# Nanobody substitutions against UPF0201 protein ENU05_01125

This site on UPF0201 protein ENU05_01125 poses a mixed chemical problem. Its strands and neighboring loops set glutamates and arginines among isoleucines and aromatic rings, so a binder has to cover greasy patches without stranding the charges beside them.

Target sequence: MHVSIRSEIKPTEDEEKLLRAIRKIFPDVEFKINESYGRRFFIGESSEISSLKYVKENWRRRKVRSTAARLLREAVRPGIVSMRLSKQAAYVGVASILDFDEEPAIGSIEVEIETSDPEELIKWLTS

Starting nanobody: EVQLVESGGGLVQPGRSLTLSCAASGFTVGYYEMGWYRQAPGKQRELVAAINDQGTYYADSVKGRFTISRDNAKNSIYLQMNSLRPEDTALYYCAKARHPFQLLPPNENVDYWGQGTQVTVSS

Folding the sequences together gives this model.
Amino acid sequence: MHVSIRSEIKPTEDEEKLLRAIRKIFPDVEFKINESYGRRFFIGESSEISSLKYVKENWRRRKVRSTAARLLREAVRPGIVSMRLSKQAAYVGVASILDFDEEPAIGSIEVEIETSDPEELIKWLTS
Amino acid sequence: EVQLVESGGGLVQPGRSLTLSCAASGFTVGYYEMGWYRQAPGKQRELVAAINDQGTYYADSVKGRFTISRDNAKNSIYLQMNSLRPEDTALYYCAKARHPFQLLPPNENVDYWGQGTQVTVSS
């Protein structure tokens, strides 16, 4: 299992503020800045399911687990669970999953999880 | 099981065009950086073009002549090669990055290579 996290640092954003928001959601993940195709990104990676623990607990406390499960299943592909999280919600420590047609102008926090059993991961995240 | 199958290579005259295809199975191409590499006799394998969800990259020697593209419905990538030159003669390989958001070109980031398809440009 491998967790990959990416968020673009838009030219108009405060880089440190964005990093603090992302680290509220993924406190056990180290982030580095990569530049790709003229754009700047925070990139984080983890092979530990514990890196997703805050997301799981946040969805449980906010009673949004069934909505999250539906959105995860709508996006699932062979061997991959995908989600996009709101930057604005992350600034206040909330893991708010975006619907497929939501496209915030400031971008999002993108999460791609490689797993041999996507359904088991979705069940774990939303249990 | 992951597989990358290249096709479309051949012998062509200088100035002609060729389209290479790479059909992928066992993973979804859209989640990874994918690339075309080439290796001429006696030379090191070099990245020619790469594509991900954020854009495309081209080596200086092919910029303006080659176009990489992706068809997610066919789980495939392509290399359109125009204005071919003798120095484009090489074995062309399809490559997959190891993890989402990882970039080529360090060869250590390549998870899988195809078998290659030969392109020969001569008069």

All structures and binding effects here are computed, not measured. Numbering runs sequentially along each chain, and each candidate is built on and compared with the current lead.

## T28P and Y31S

Let's talk about T28P with Y31S, a pair predicted to help binding. In CDR1, Thr28 only grazes the target, whereas Pro28 rests against its Ile80. Tyr31 lies across target Arg77, Ile80 and Glu112, while the smaller Ser31 hydrogen-bonds to Arg77. Proline may take over some of the tyrosine's packing, but neither substitution is tested alone. Both carry forward.

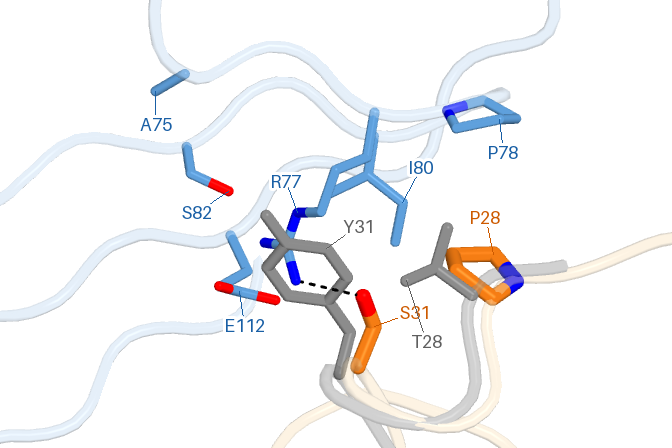
T28P and Y31S near target Arg77, Ile80 and Glu112, with old side chains gray, new ones orange and target residues blue. The close-ups each come from a single predicted structure, whose polar contacts are dashed; the description keeps to bonds found in a majority of the models.

## Q54V

When Q54V is applied, contact with the target should strengthen. In CDR2, Gln54 touches target Arg6, Tyr37 and Phe41 and hydrogen-bonds to Arg39. Valine gives up that bond and nestles among Ser36, Tyr37, Arg39 and Phe41, whose aromatic rings probably suit a compact hydrophobe. Val54 joins the current lead.

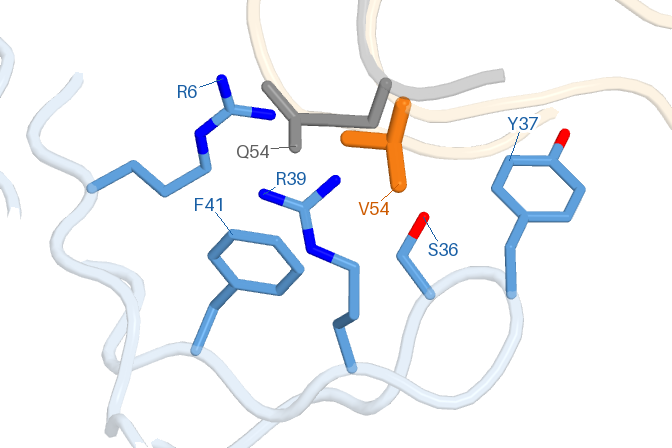
Q54V among target Tyr37, Arg39 and Phe41.

## N52I and F101R

Binding-wise, the N52I/F101R variant is predicted to be severely impaired. Asn52 normally meets target Tyr37, and Phe101 in CDR3 covers target Ser4, Ile5, Arg6, Glu110 and Glu112. This candidate cannot be placed reliably, so repulsion between the new arginine and target Arg6 is only a guess.

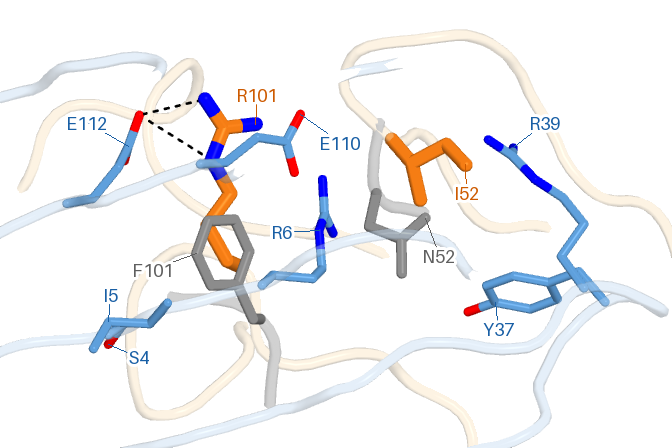
N52I and F101R with target Arg6, Tyr37 and Glu112.

## G55D and L103V

Take G55D with L103V, which is expected to hurt binding. Asp55 presses on target Tyr37, which glycine only skims, and Ser31 gains target Ile80. Leu103 brushes target Glu35 and Ser36, while valine brushes only Ser36. These contacts don't explain the decline, though losing glycine's backbone freedom might.

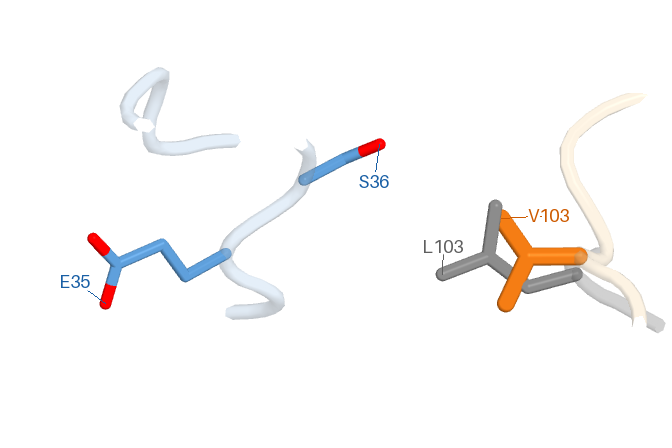
L103V beside target Glu35 and Ser36.

## T56L and Q102H

With T56L and Q102H applied, predicted binding stays about the same. Leu56, like threonine, hardly reaches target Tyr37, and His102 preserves glutamine's hydrogen bond to target Glu45. Binder His99 loses its bond to target His2 without evident net cost. The current lead stands.

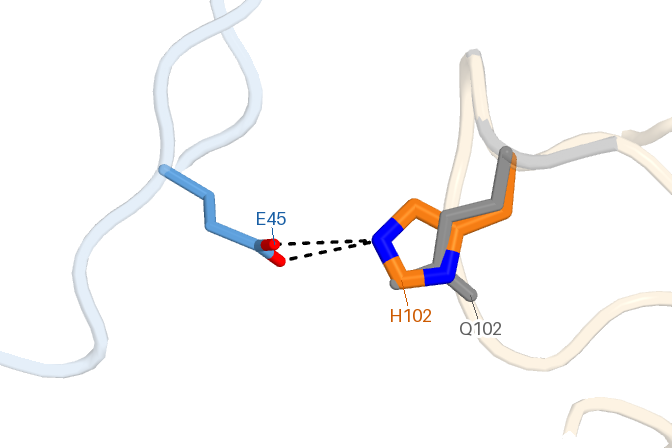
Q102H beside target Glu45.

## P100A and L103Y

In modelled binding, the P100A/L103Y variant is impaired. Pro100 sits against target Glu112 and Glu114, but alanine reaches only Glu112. Tyr103 meets target Ser36 more fully than leucine does, yet Phe101 loses target Glu110 and Gln102 its bond to target Glu45. That pattern suggests CDR3 shifts.

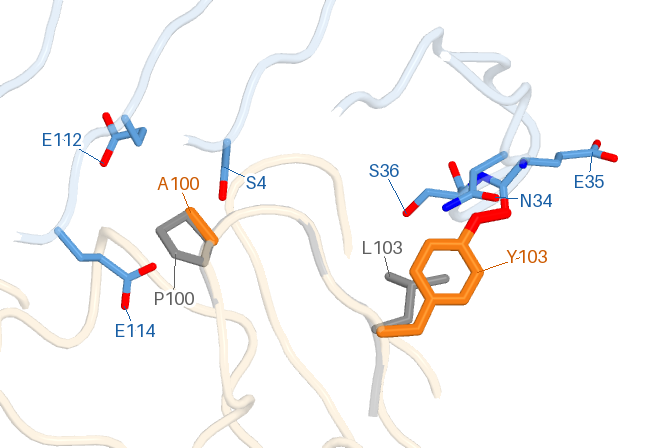
P100A and L103Y with target Ser36, Glu112 and Glu114.

## P100Q and L103T

Consider P100Q with L103T, predicted to hurt binding badly. Gln100 hydrogen-bonds to target Glu112 and, through the backbone, Ser4, and it reaches Ile80. However, proline's contact with target Glu114 goes, Thr103 disengages, and Phe101 again loses target Glu110. Proline's rigidity may matter, although both candidates replacing it also change Leu103.

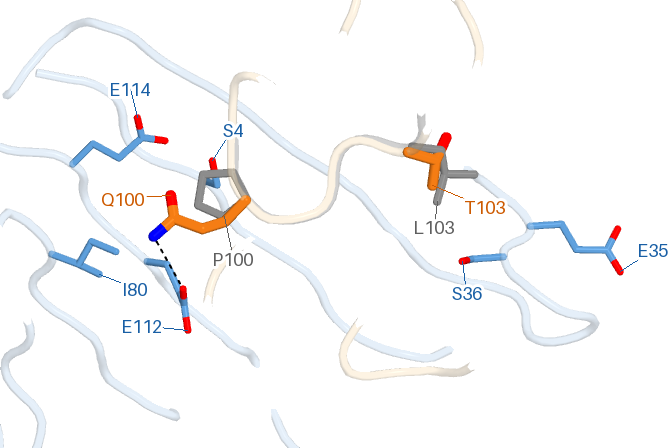
P100Q and L103T with target Ser4, Ser36, Ile80 and Glu112.

## V54Y and T56W

When V54Y and T56W go in, binding is expected to weaken. Tyr54 gains target Arg6 and a hydrogen bond to Glu110, but abandons valine's contacts with Ser36 and Tyr37. Trp56 stays as peripheral as threonine. The tyrosine may be too long to sit where valine does.

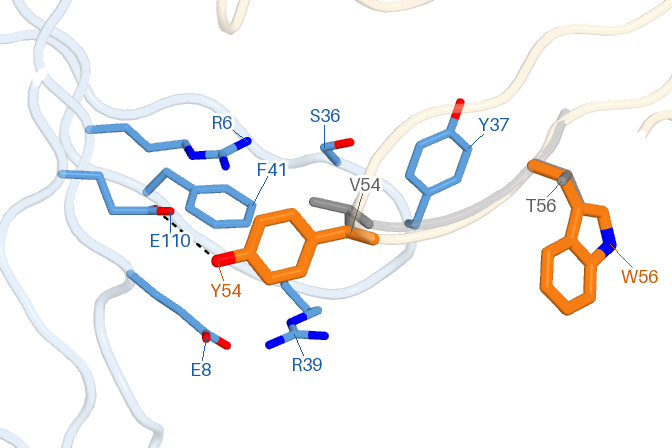
V54Y and T56W near target Arg6, Tyr37 and Glu110.

## Y32V

For predicted binding, the Y32V variant is a step down. Tyr32 lies against target Ile80 and Glu114 and hydrogen-bonds to the latter. Valine makes no lasting contact, and binder Pro28 and Ser31 both lose target Arg77. This single substitution suggests that tyrosine's ring and hydroxyl help seat CDR1.

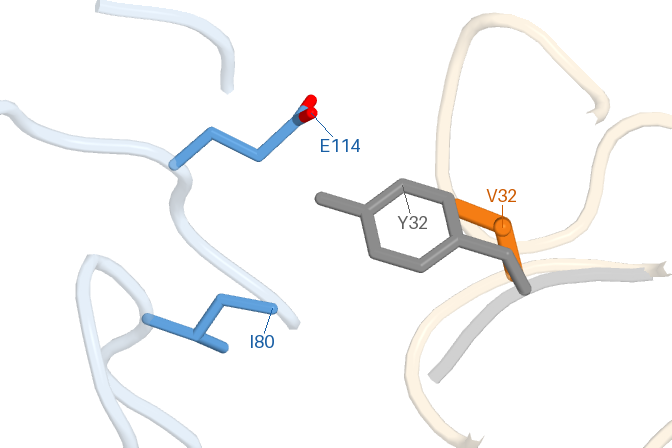
Y32V beside target Ile80 and Glu114.

## D53E and H99T

Let's look at D53E with H99T, which sharply hurts computed binding. Asp53 forms a salt bridge with target Arg6, close to the like-charged Glu110, while His99 hydrogen-bonds to target His2 and Glu114. Both arrangements plausibly depend on side-chain reach, but no trustworthy bound structure emerges to show what fails.

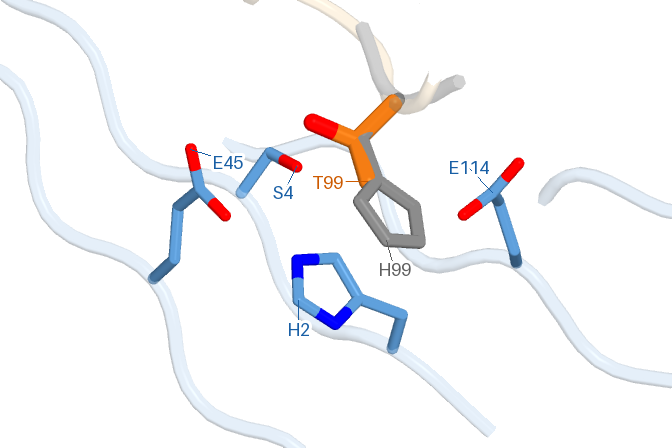
H99T near target His2 and Glu114.

## G30A and Y32A

Once G30A and Y32A are applied, the modelled interaction weakens greatly. Gly30's light touch on target Arg77 disappears, as does Tyr32's hold on target Ile80 and Glu114. Binder Pro28 also loses its packing, and His99 its bond to target His2. Removing the ring probably contributes, as with Y32V, while G30A's share is unknown.

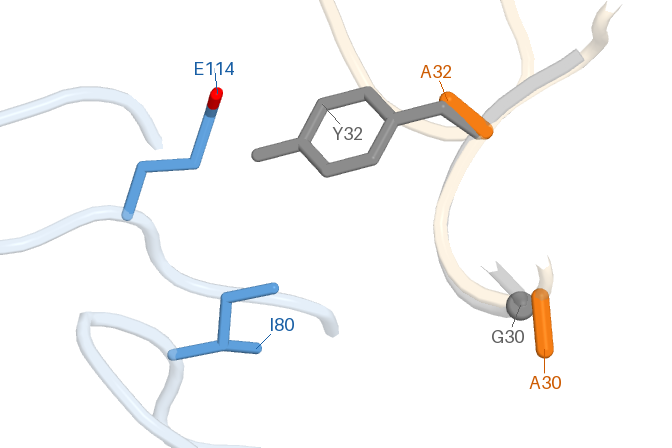
G30A and Y32A with target Ile80 and Glu114.

## P28L and Y57K

Binding-wise, the P28L/Y57K variant is predicted to be improved. Leu28 keeps proline's contact with target Arg77 but drops Ile80, and Lys57 leans on target Tyr37 as tyrosine does. The contacts offer no clear reason for the gain, although lysine's positive charge can pair favorably with an aromatic ring. Both substitutions enter the current lead.

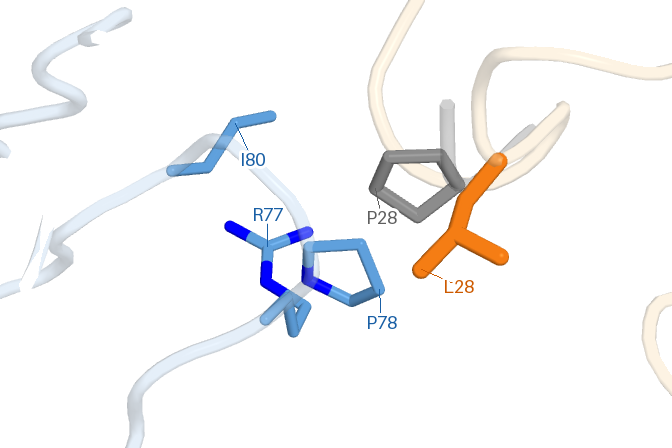
P28L beside target Arg77, Pro78 and Ile80.

## V54Y and G55V

Now take V54Y with G55V, expected to hurt binding severely. Of Val54's target partners, Tyr37, Arg39 and Phe41, tyrosine retains only Arg39. Val55 presses on target Tyr37 more than glycine does, while binder Glu33 and Asn52 lose their hold on it. The added bulk seems to unsettle the fit around that ring.

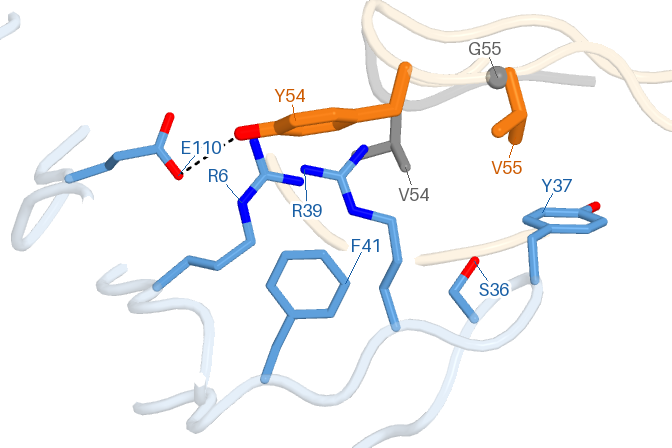
V54Y and G55V near target Tyr37, Arg39 and Phe41.

## Y32R and L103H

When Y32R and L103H are introduced, predicted binding weakens. Arg32 makes a salt bridge with target Glu114 but lacks tyrosine's packing, and binder Leu28 and Ser31 lose target Arg77. His103 keeps leucine's contact with target Ser36, reaches Tyr37 and hydrogen-bonds to Asn34 and Ser36. These polar gains apparently cannot offset a loosened CDR1.

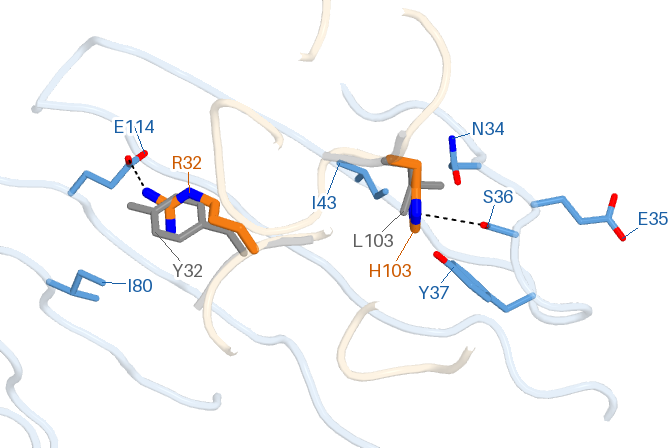
Y32R and L103H with target Asn34, Ser36, Ile80 and Glu114.

## Q102K

In computed binding, the Q102K variant is essentially unchanged. Glutamine's hydrogen bond and packing with target Glu45 become a salt bridge. The cost of stripping water from the charges may cancel their attraction. The current lead keeps Gln102.

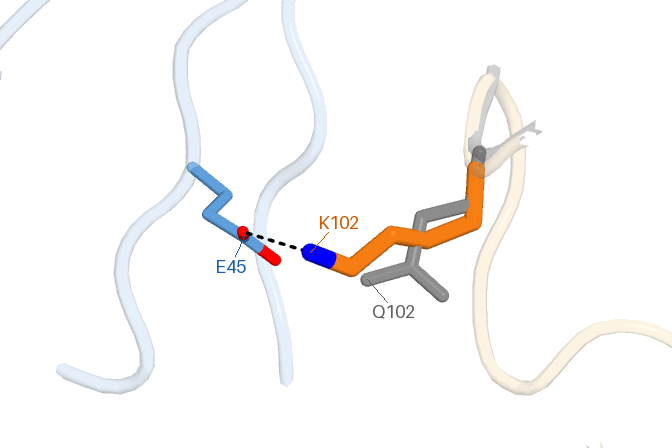
Q102K beside target Glu45.

## K57Y and F101H

Let's talk about K57Y with F101H, predicted to hurt binding greatly. The restored Tyr57 still meets target Tyr37. His101 keeps most of phenylalanine's contacts and hydrogen-bonds to target Ser4 but loses Ile5, while binder His99 loses its bond to target His2. A polar ring may suit this patch poorly, though the reversion at 57 could share the blame.

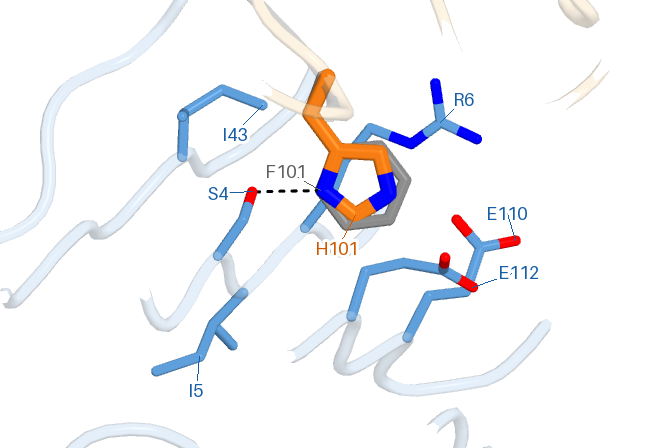
F101H near target Ser4, Ile5, Arg6 and Glu112.

## G55T

With G55T applied, contact with the target should weaken. Threonine settles against target Tyr37, which glycine merely skirts, and binder Val54 loses that ring. With no accompanying substitution, this suggests that a side chain here crowds its neighbor or strains the loop, consistent with the Asp55 and Val55 candidates.

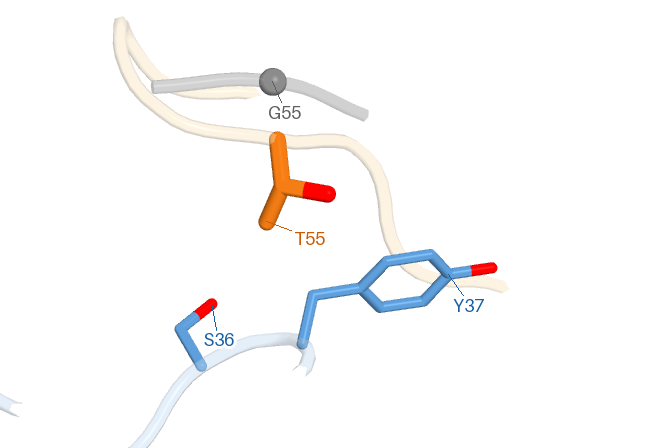
G55T beside target Ser36 and Tyr37.

## Y32G and N52Y

The Y32G/N52Y variant is heavily impaired in predicted binding. Gly32 removes the ring that meets target Ile80 and Glu114, and Tyr52 adds bulk where asparagine touches target Tyr37. Either could be damaging, but the modelled complex is too uncertain to interpret.

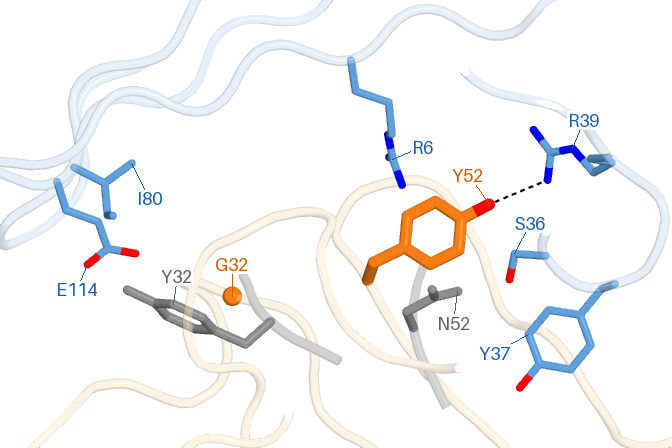
Y32G and N52Y with target Tyr37, Ile80 and Glu114.

## What this target wants

The best design is the P28L/Y57K candidate. It differs from the start by T28L, Y31S, Q54V and Y57K and is predicted to bind far better.

Final nanobody: EVQLVESGGGLVQPGRSLTLSCAASGFLVGSYEMGWYRQAPGKQRELVAAINDVGTKYADSVKGRFTISRDNAKNSIYLQMNSLRPEDTALYYCAKARHPFQLLPPNENVDYWGQGTQVTVSS

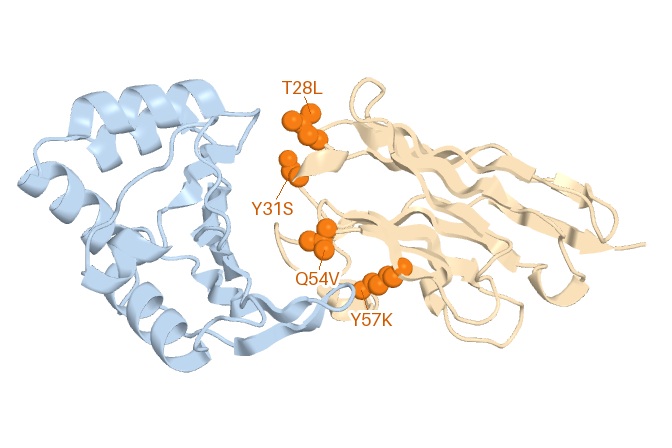
The final complex, with the target pale blue, the binder pale orange and side chains that differ from the start as orange spheres.

In CDR1, the predictions favor Tyr32, which offers both packing and a hydrogen bond at target Ile80 and Glu114, with Leu28 and a small polar Ser31 engaging target Arg77. In CDR2, they favor a compact hydrophobe at 54 and glycine at 55. Binder Glu33, Asn52, Val54 and Lys57 surround target Tyr37, while Asp53 pairs with target Arg6.

In CDR3, the favored set is hydrogen-bonding His99, rigid Pro100 and nonpolar, aromatic Phe101 across the target's strands, though that evidence comes from paired substitutions. Binder position 102 accepts glutamine, histidine or lysine opposite target Glu45. The predictions argue against replacing Tyr32, adding bulk at 54 or 55, or giving up the packing at 100 and 101 for an extra polar bond.